Q: What surface of the target does this antibody Fv cover?

A: The target is a DUF2147 domain-containing protein from a Lentisphaerota bacterium. The Fv covers a patch of strands and adjoining loops, where charged side chains mix with aromatic and small ones. The structures are computed, and every effect on binding comes from a calculation rather than an experiment.

Q: Here is the target sequence: MMVLLAVAFGALPVWAGPKWKNLGDFTADGQAKEIAVGREISEIAIDVKEGSVIINTLWVREGAAKTEYTVGKRMNKGDATHFIKLGGKRMVTGFRISDGARGRYRVSVK

And here is the starting Fv: VH: EVQLQQSGTVLARPGTSVKMSCKASGYIFKLDLIHWVKQRPGQGLEWIGSIVPAFGLTNYKQKFKGKAKLTAVTSASTAYMEVNSLTNEDSAVYYCTRGSPFRGMQYWGQGTLVTVSA VL: DIQMTQTTSSLSASLGDRVTIGCRASQDIKNELNWYQQKPDGAVRLLIYYASRLHSGVPSRFSGSGSGTHFSLTISNLEQEDIGTYFCHQDYSVSWTFGSGTKLEIK

A model of the two together, with the target as the first chain:
């Protein structure tokens, strides 16, 4: 039965690897979103849940240090998830996201 | 009401160390940054460094690396700064501050006066 | 380090005046600029963060503007309680820096 589950396609959540943590759903209303993180992460995922979203920039805060990631892209419901790789595990305290186009999106981390 | 209460005035001799405290009242330390700021008499403000108490994550201005040491005891809602090898240039008021990651230093303590004299 | 320059070290103004205090960064800091007020007794409070956003509880007669390298703090309808020294502050780089301050007096 384990072989059948793996053949039913490795989408089963029991396989090894870090799991994505959902940090919330947001309306892309043009107001900056400040998101608390408080954990080691290596990757950020953004996917559209409703309508259309523009993500301009995402700032990653590690204590006093800040790093800007330019996304610069319109995304629609049904589009592929947008990933940002941080280049290894980093102790991230928070994000600040600049958005627009009034859709809704989800932010997750691993 | 958030309040940062700092330890009292210190009179110190050159070559010694001082450890001062900053106690937050009204809630538990979280992902906020605790900053320390120096102001010599008649001078402006100078950032020393910061700590994220939940992780002990510190950042220091280069000139204060090895000179100042920031620590925190989250269960006591208290941050500390130790300044070593005191000289007259260390005579100042030292502020602790608290702020969320992206909104500046929202809360300021009353300051701790340190006077270093031979 | 990013240098923050406040060329005006002191200002004298009358009650009800509109006062503008400038601040210049030695490099582009985007909108990562904050403004603080230090009262004569030494107490410090945040006024403006992210160049133009008013901190909670700060009177709306305070406003911030600018981006990149040039920034301003404006106080409309100056009141007696506005006496103090005003500092700009960048948190763009990991080594945070303040301007030298602008002292505001009421004549």
């Amino acid at each position: 039965m384990m072989v059948l589950l793996a053949v039913a396609f490795g989408a089963l959540p029991v396989w090894a690897g870090p799991k994505w943590k959902n940090l919330g759903d947001f309306t892309a209303d043009g107001q900056a979103k400040e998101i608390a993180v408080g954990r080691e992460i290596s990757e950020i995922a953004i996917d559209v849940k409703e309508g259309s979203v523009i993500i301009n920039t995402l700032w990653v805060r590690e204590g006093a240090a800040k790093t800007e990631y330019t996304v610069g892209k319109r995304m629609n419901k049904g589009d592929a998830t947008h990933f940002i790789k941080l280049g290894g595990k980093r102790m991230v305290t928070g994000f600040r996201i600049s958005d627009g186009a009034r859709g809704r999106y989800r932010v997750s981390v691993k | 009401e958030v309040q940062l209460q700092q330890s009292g005035t210190v009179l110190a001799r050159p070559g010694t160390s001082v450890k001062m405290s900053c106690k937050a009242s009204g809630y538990i330390f979280k992902l906020d940054l605790i900053h320390w700021v120096k102001q010599r008499p008649g001078q402006g403000l100078e950032w020393i460094g910061s700590i994220v108490p939940a992780f002990g994550l510190t950042n220091y201005k280069q000139k204060f690396k090895g000179k100042a040491k920031l620590t925190a005891v989250t269960s006591a809602s208290t941050a500390y700064m130790e300044v070593n090898s005191l000289t007259n240039e260390d005579s100042a008021v030292y502020y602790c501050t608290r702020g969320s990651p992206f909104r500046g230093m929202q809360y300021w303590g009353q300051g701790t006066l340190v006077t270093v004299s031979a | 380090d990013i240098q923050m320059t406040q060329t005006t070290s002191s200002l004298s103004a009358s009650l009800g005046d509109r006062v503008t205090i400038g601040c210049r960064a030695s490099q582009d800091i985007k909108n990562e600029l904050n403004w603080y007020q230090q009262k004569p007794d030494g107490a410090v409070r945040l006024l403006i963060y992210y160049a133009s956003r008013l901190h909670s509880g700060v009177p709306s007669r305070f406003s911030g503007s600018g981006s990149g390298t040039h920034f301003s703090l404006t106080i409309s309808n100056l009141e007696q309680e506005d006496i103090g020294t005003y500092f700009c502050h960048q948190d763009y780089s990991v080594s945070w820096t303040f301007g030298s301050g602008t002292k505001l007096e009421i004549k």

How are the residues named?

A: H: and L: mark the binder's heavy and light chains, and target residues have no prefix. Numbering is sequential along each chain. Each trial is compared with the incumbent, the best design so far.

Q: Trial 1 pairs H:F102Q with H:R103Y in CDR-H3. The phenylalanine lies among E34, W59, R61, K66, G94, F95 and R96, and the arginine forms a salt bridge with E34. What happens?

A: The pair ranks about the same, so the start stays. H:Q102 touches only E34, and H:Y103 has no steady partner. The contacts don't explain why such losses cost so little.

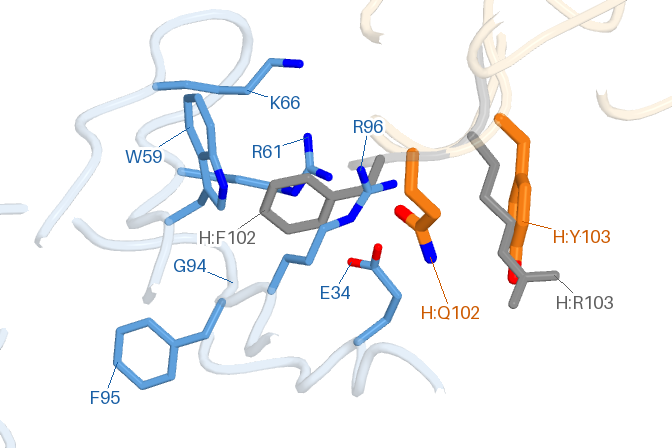
H:F102Q and H:R103Y near E34, W59, R61 and R96, with old side chains gray, new ones orange and target residues blue. Each close-up shows one of several predicted models, with close polar atoms joined by dashes; the text counts only contacts that most of the models share.

Q: Trial 2 is H:L33Y in CDR-H1, where leucine rests against the loop residues G63 and A64. How does it fare?

A: It ranks worse and is dropped. Tyrosine reaches R61 and hydrogen-bonds to T93 and the G63 backbone, but leaves A64. Its bulk may carry a cost that these gains conceal.

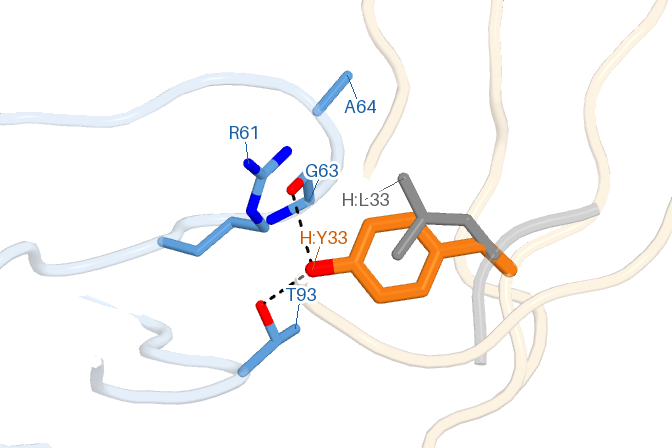
H:L33Y beside R61, G63, A64 and T93.

Q: What about trial 3, L:V94M, at a CDR-L3 valine touching A64 and A65?

A: Predicted binding is essentially unchanged, and valine stays. Methionine meets the same alanines, so its extra length seems to add nothing.

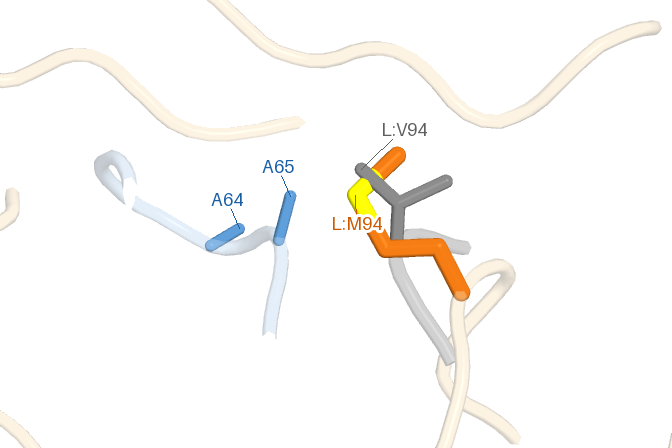
L:V94M beside A64 and A65.

Q: Trial 4 is L:W96K. This CDR-L3 tryptophan sits against A64 and hydrogen-bonds to its backbone. What follows?

A: The variant is far less likely to bind, by the model, and is discarded. It cannot be placed reliably on the target, so its contacts are unknown. A flexible, charged lysine probably cannot replace the broad ring supporting that loop.

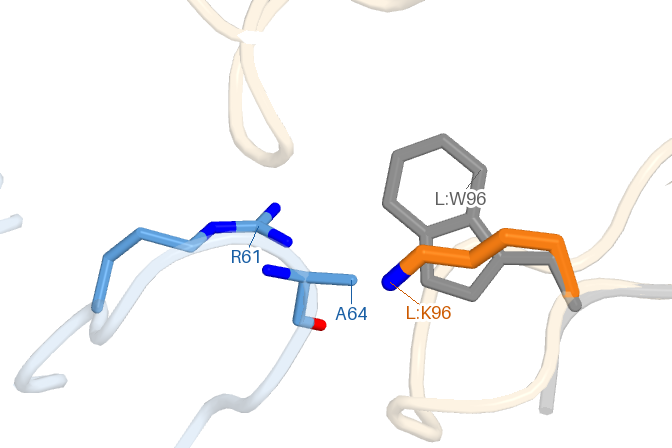
L:W96K laid onto the earlier design's pose, near R61 and A64.

Q: Trial 5 combines H:F55L in CDR-H2 with L:Y92K in CDR-L3. The phenylalanine touches G38 and M91, the tyrosine W59. And the result?

A: The pair ranks better and becomes the incumbent. H:L55 keeps M91, L:K92 keeps W59, and L:K30 now meets W59 too, while the H:W47 contact with A64 and the H:V52 contact with T93 lapse. Lysines can lie favorably along aromatic rings, but neither mutation can be credited alone.

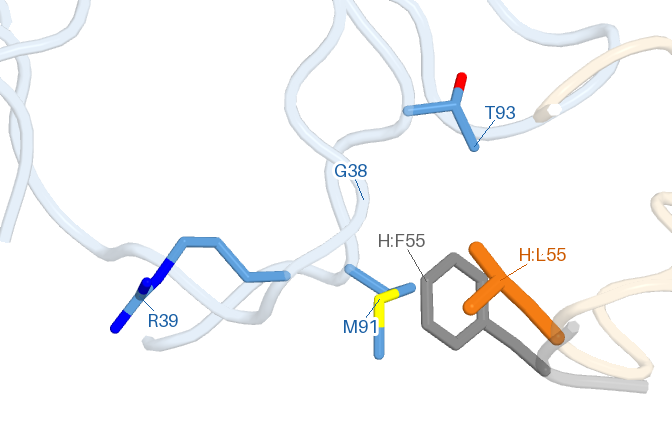
H:F55L near G38, R39, M91 and T93.

Q: In trial 6, H:R103P replaces the arginine paired with E34. What does the model say?

A: It is predicted to weaken binding, so arginine stays. Proline makes no lasting contact, and neighboring H:F102 loses E34, R61 and G94. Trial 1 also gives up the salt bridge, without a net penalty, so proline's constraint on the loop may matter here.

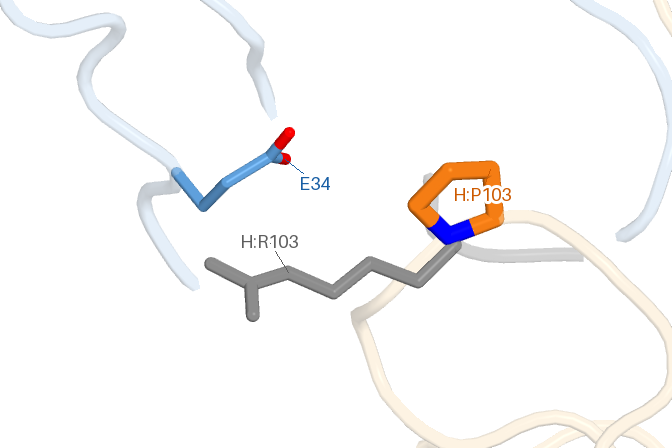
H:R103P beside E34.

Q: Trial 7 is H:F102K, at the ring surrounded by E34, R61, K66, G94, F95 and R96. How does it rank?

A: Far worse, and it is dropped. The pose shifts, lysine retains only E34, and the H:P101 bond to R61 and the H:R103 salt bridge disappear. The new positive charge sits near R96, so repulsion could explain the contrast with neutral glutamine in trial 1.

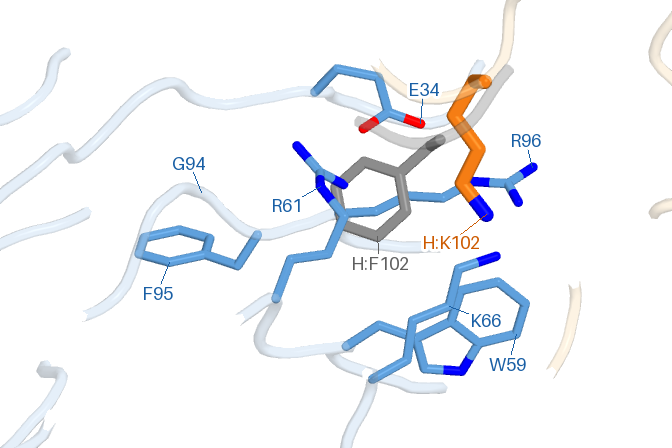
H:F102K among E34, R61, K66, F95 and R96.

Q: Trial 8 makes L:K30R in CDR-L1, where lysine leans on W59 and pairs with E68. Does anything change?

A: The ranking holds about level, and lysine remains. Arginine keeps the E68 salt bridge but leaves W59, while heavy-chain gains and losses may cancel out.

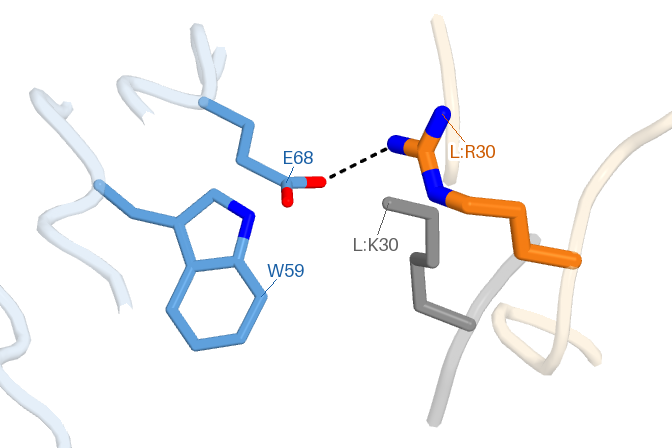
L:K30R near W59 and E68.

Q: Trial 9 joins H:L55I, at the M91 contact, with L:V94Y, at the contact with A64 and A65. How do they do?

A: Together they rank worse, and neither is kept. Isoleucine still meets M91, tyrosine meets only A65, and L:E32 loses W59 and its bridge to R96. The larger ring may displace the light chain, though the mutations' effects can't be separated.

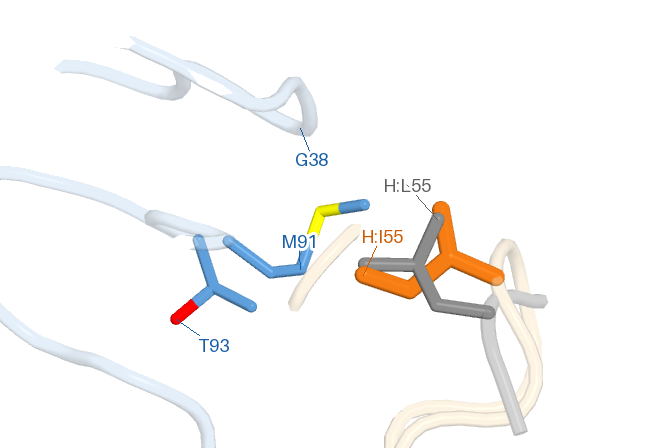
H:L55I near G38, M91 and T93.

Q: Trial 10 is L:Y50F, at a CDR-L2 tyrosine lying against R96. What is predicted?

A: About the same binding, by the model, so tyrosine stays. Phenylalanine has no stable target contact, and L:E32 loses its bridge to R96. Those links appear dispensable in this design.

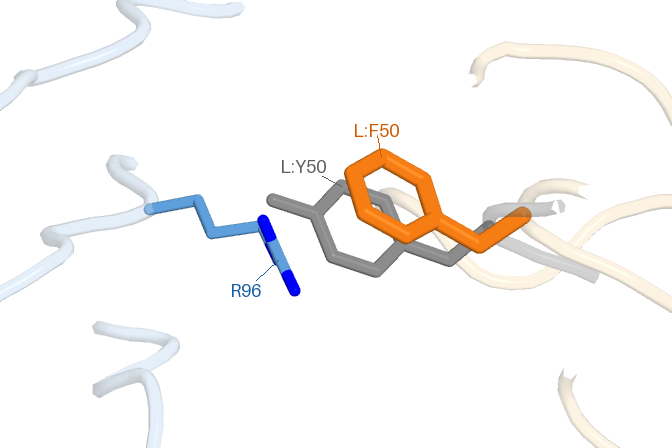
L:Y50F beside R96.

Q: And trial 11, L:E32F? This CDR-L1 glutamate touches W59 and K66 and forms salt bridges with K66 and R96.

A: It ranks about level and isn't adopted. Phenylalanine gives up the bridges but still lies against W59 and K66, where aromatic packing may compensate.

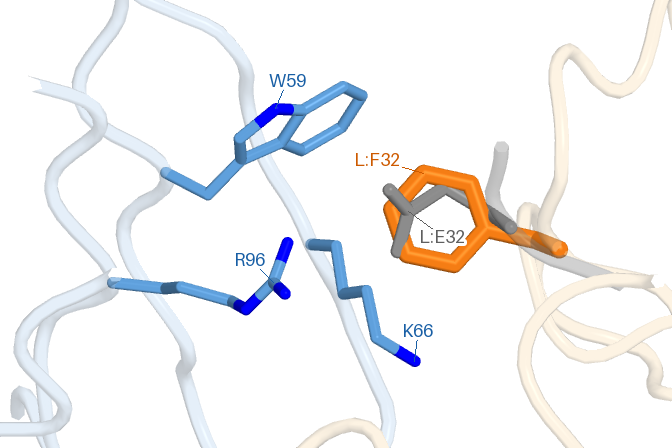
L:E32F near W59, K66 and R96.

Q: Trial 12 is H:P101Q in CDR-H3. Proline touches R61 and hydrogen-bonds to it through its own backbone. What does glutamine do?

A: It is predicted to strengthen binding and is carried forward. The backbone bond survives, and glutamine adds hydrogen bonds to the T93 side chain and the backbones of T93 and G94. Its amide probably satisfies polar groups along that strand, which proline's side chain cannot do.

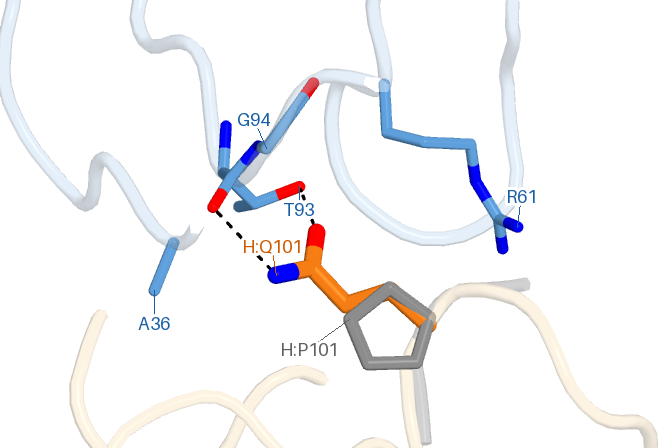
H:P101Q near A36, R61, T93 and G94.

Q: Trial 13 is H:F102W. In this incumbent, phenylalanine contacts E34, R61, G94, F95 and R96. How does tryptophan compare?

A: It ranks better, giving a new incumbent. Tryptophan leaves G94 but reaches W59 and K66, and hydrogen-bonds to the F95 backbone. The likely advantage is a wider ring among long charged side chains, plus a donor that phenylalanine lacks.

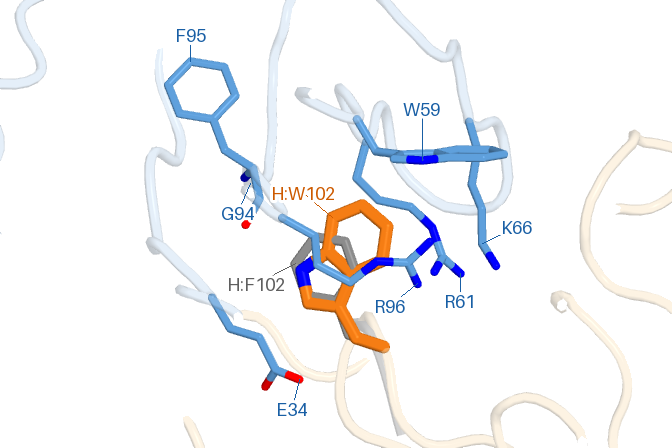
H:F102W among E34, W59, R61, K66, F95 and R96.

Q: Trial 14 is L:E32I, with the glutamate touching W59 and bridging to K66 and R96. What comes of it?

A: It ranks far worse, so glutamate stays. Isoleucine keeps only W59, and H:W102 loses its bond to F95. Lost charge alone is an incomplete explanation, given L:E32F. Perhaps a branched side chain cannot compensate as a flat ring can, or the changed CDR-H3 depends more on glutamate.

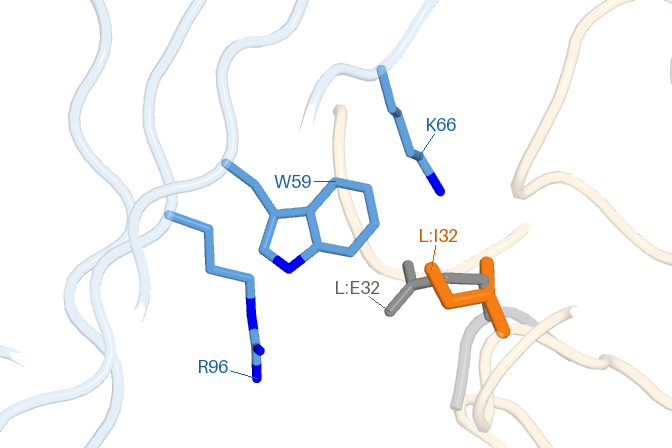
L:E32I near W59, K66 and R96.

Q: In trial 15, L:D91M replaces a CDR-L3 aspartate that holds K66 by a salt bridge and a backbone hydrogen bond. What is the effect?

A: It is predicted to weaken binding greatly and is set aside. The backbone bond persists, but the bridge goes, as does the H:W102 bond to F95. New L:K92 links to K66 and E68 apparently don't make up for that.

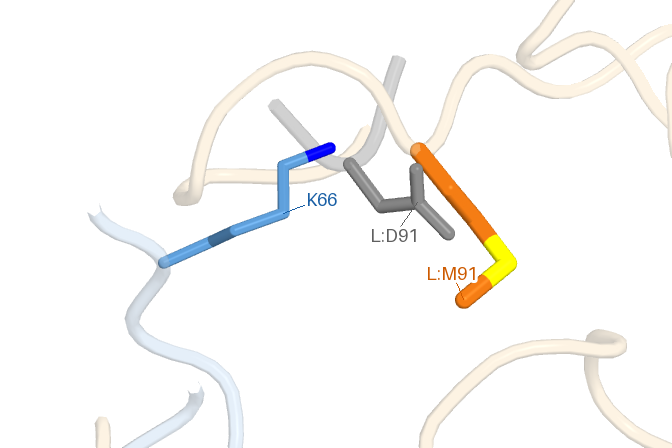
L:D91M beside K66.

Q: Trial 16 changes the same partner of K66 with L:D91S. How does serine fare?

A: Far worse in rank as well, leaving aspartate in place. Again the backbone bond stays while the bridge and the H:W102 bond to F95 vanish. Since a small polar residue and a long nonpolar one both suffer, the negative charge is probably what counts.

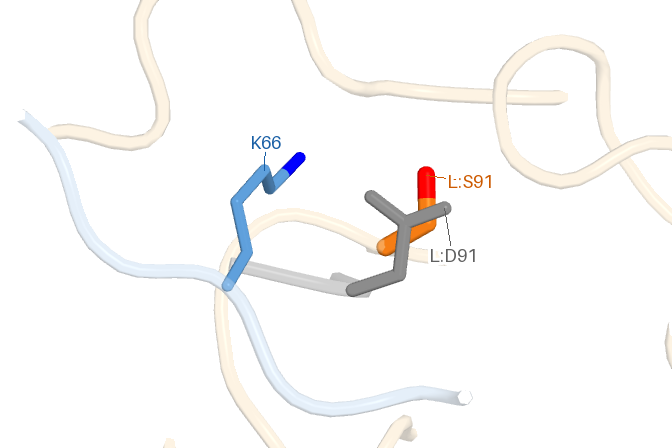
L:D91S beside K66.

Q: Trial 17 is H:Q101W, at the glutamine bonded to R61, T93 and G94. Where does it land?

A: The model makes it less likely to bind, and glutamine is retained. Tryptophan keeps the backbone bond to R61 and touches A36, seemingly a poor exchange for the hydrogen bonds to T93 and G94.

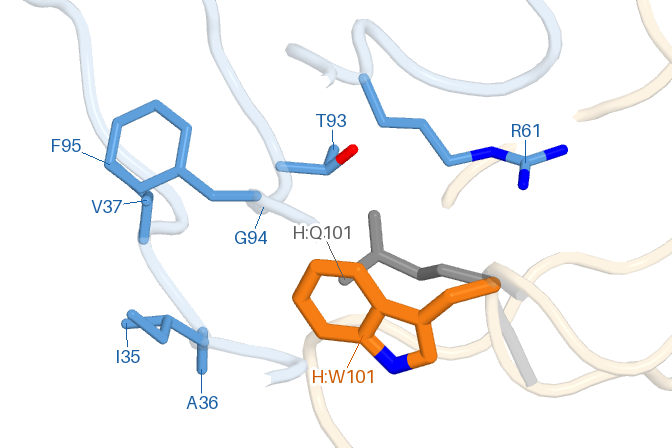
H:Q101W near A36, R61, T93 and G94.

Q: Trial 18 combines H:L31I, at a CDR-H1 leucine touching A36 and G38, with H:Q101E at that same glutamine. What happens?

A: The pair ranks worse and is dropped. Isoleucine trades G38 for T93. Glutamate keeps most of glutamine's contacts but loses the bond to the T93 backbone, plausibly because it lacks an amide donor. Either mutation could be responsible.

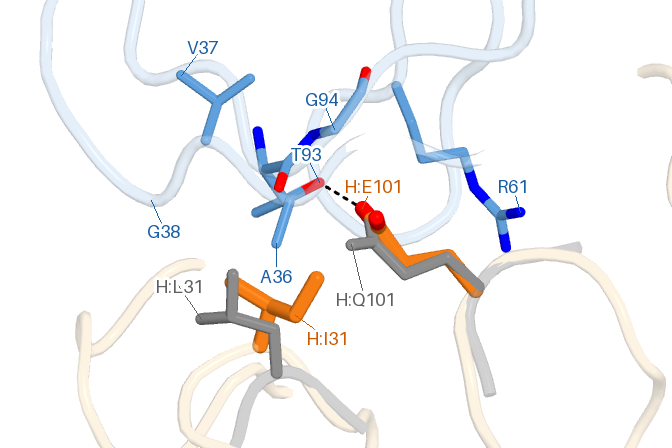
H:Q101E and H:L31I near A36, G38, R61, T93 and G94.

Q: Which design is best overall?

A: The one from trial 13, carrying H:F55L, H:P101Q, H:F102W and L:Y92K. It ranks far better than the start, and its interface is predicted with confidence.

Its sequence is: VH: EVQLQQSGTVLARPGTSVKMSCKASGYIFKLDLIHWVKQRPGQGLEWIGSIVPALGLTNYKQKFKGKAKLTAVTSASTAYMEVNSLTNEDSAVYYCTRGSQWRGMQYWGQGTLVTVSA VL: DIQMTQTTSSLSASLGDRVTIGCRASQDIKNELNWYQQKPDGAVRLLIYYASRLHSGVPSRFSGSGSGTHFSLTISNLEQEDIGTYFCHQDKSVSWTFGSGTKLEIK

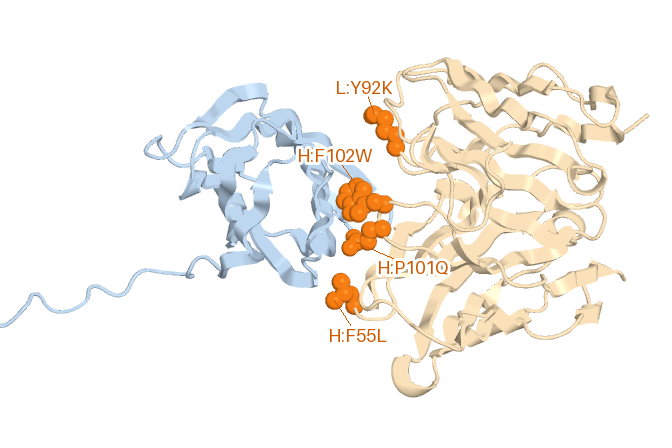
The whole final complex, with the target pale blue, the binder pale orange and side chains that differ from the start as orange spheres.

Q: So what does this target want from a binder?

A: The predictions favor a CDR-H3 that combines packing with hydrogen bonds to the target's backbone: an amide at H:101 for T93 and G94, and a large aromatic donor at H:102 for F95 and its surroundings. They also favor an acid at L:91 facing K66, tryptophan at L:96 against A64, and glutamate at L:32 between K66 and R96, although phenylalanine is tolerated there in an earlier design. Leucine at H:55 and lysine at L:92 are supported only as a pair.

They disfavor lysine at H:102 or L:96, an uncharged L:91 and isoleucine at L:32 most strongly, followed by proline at H:103, tyrosine at H:33 and tryptophan at H:101. Conservative mutations at L:30, L:50 and L:94 make little predicted difference.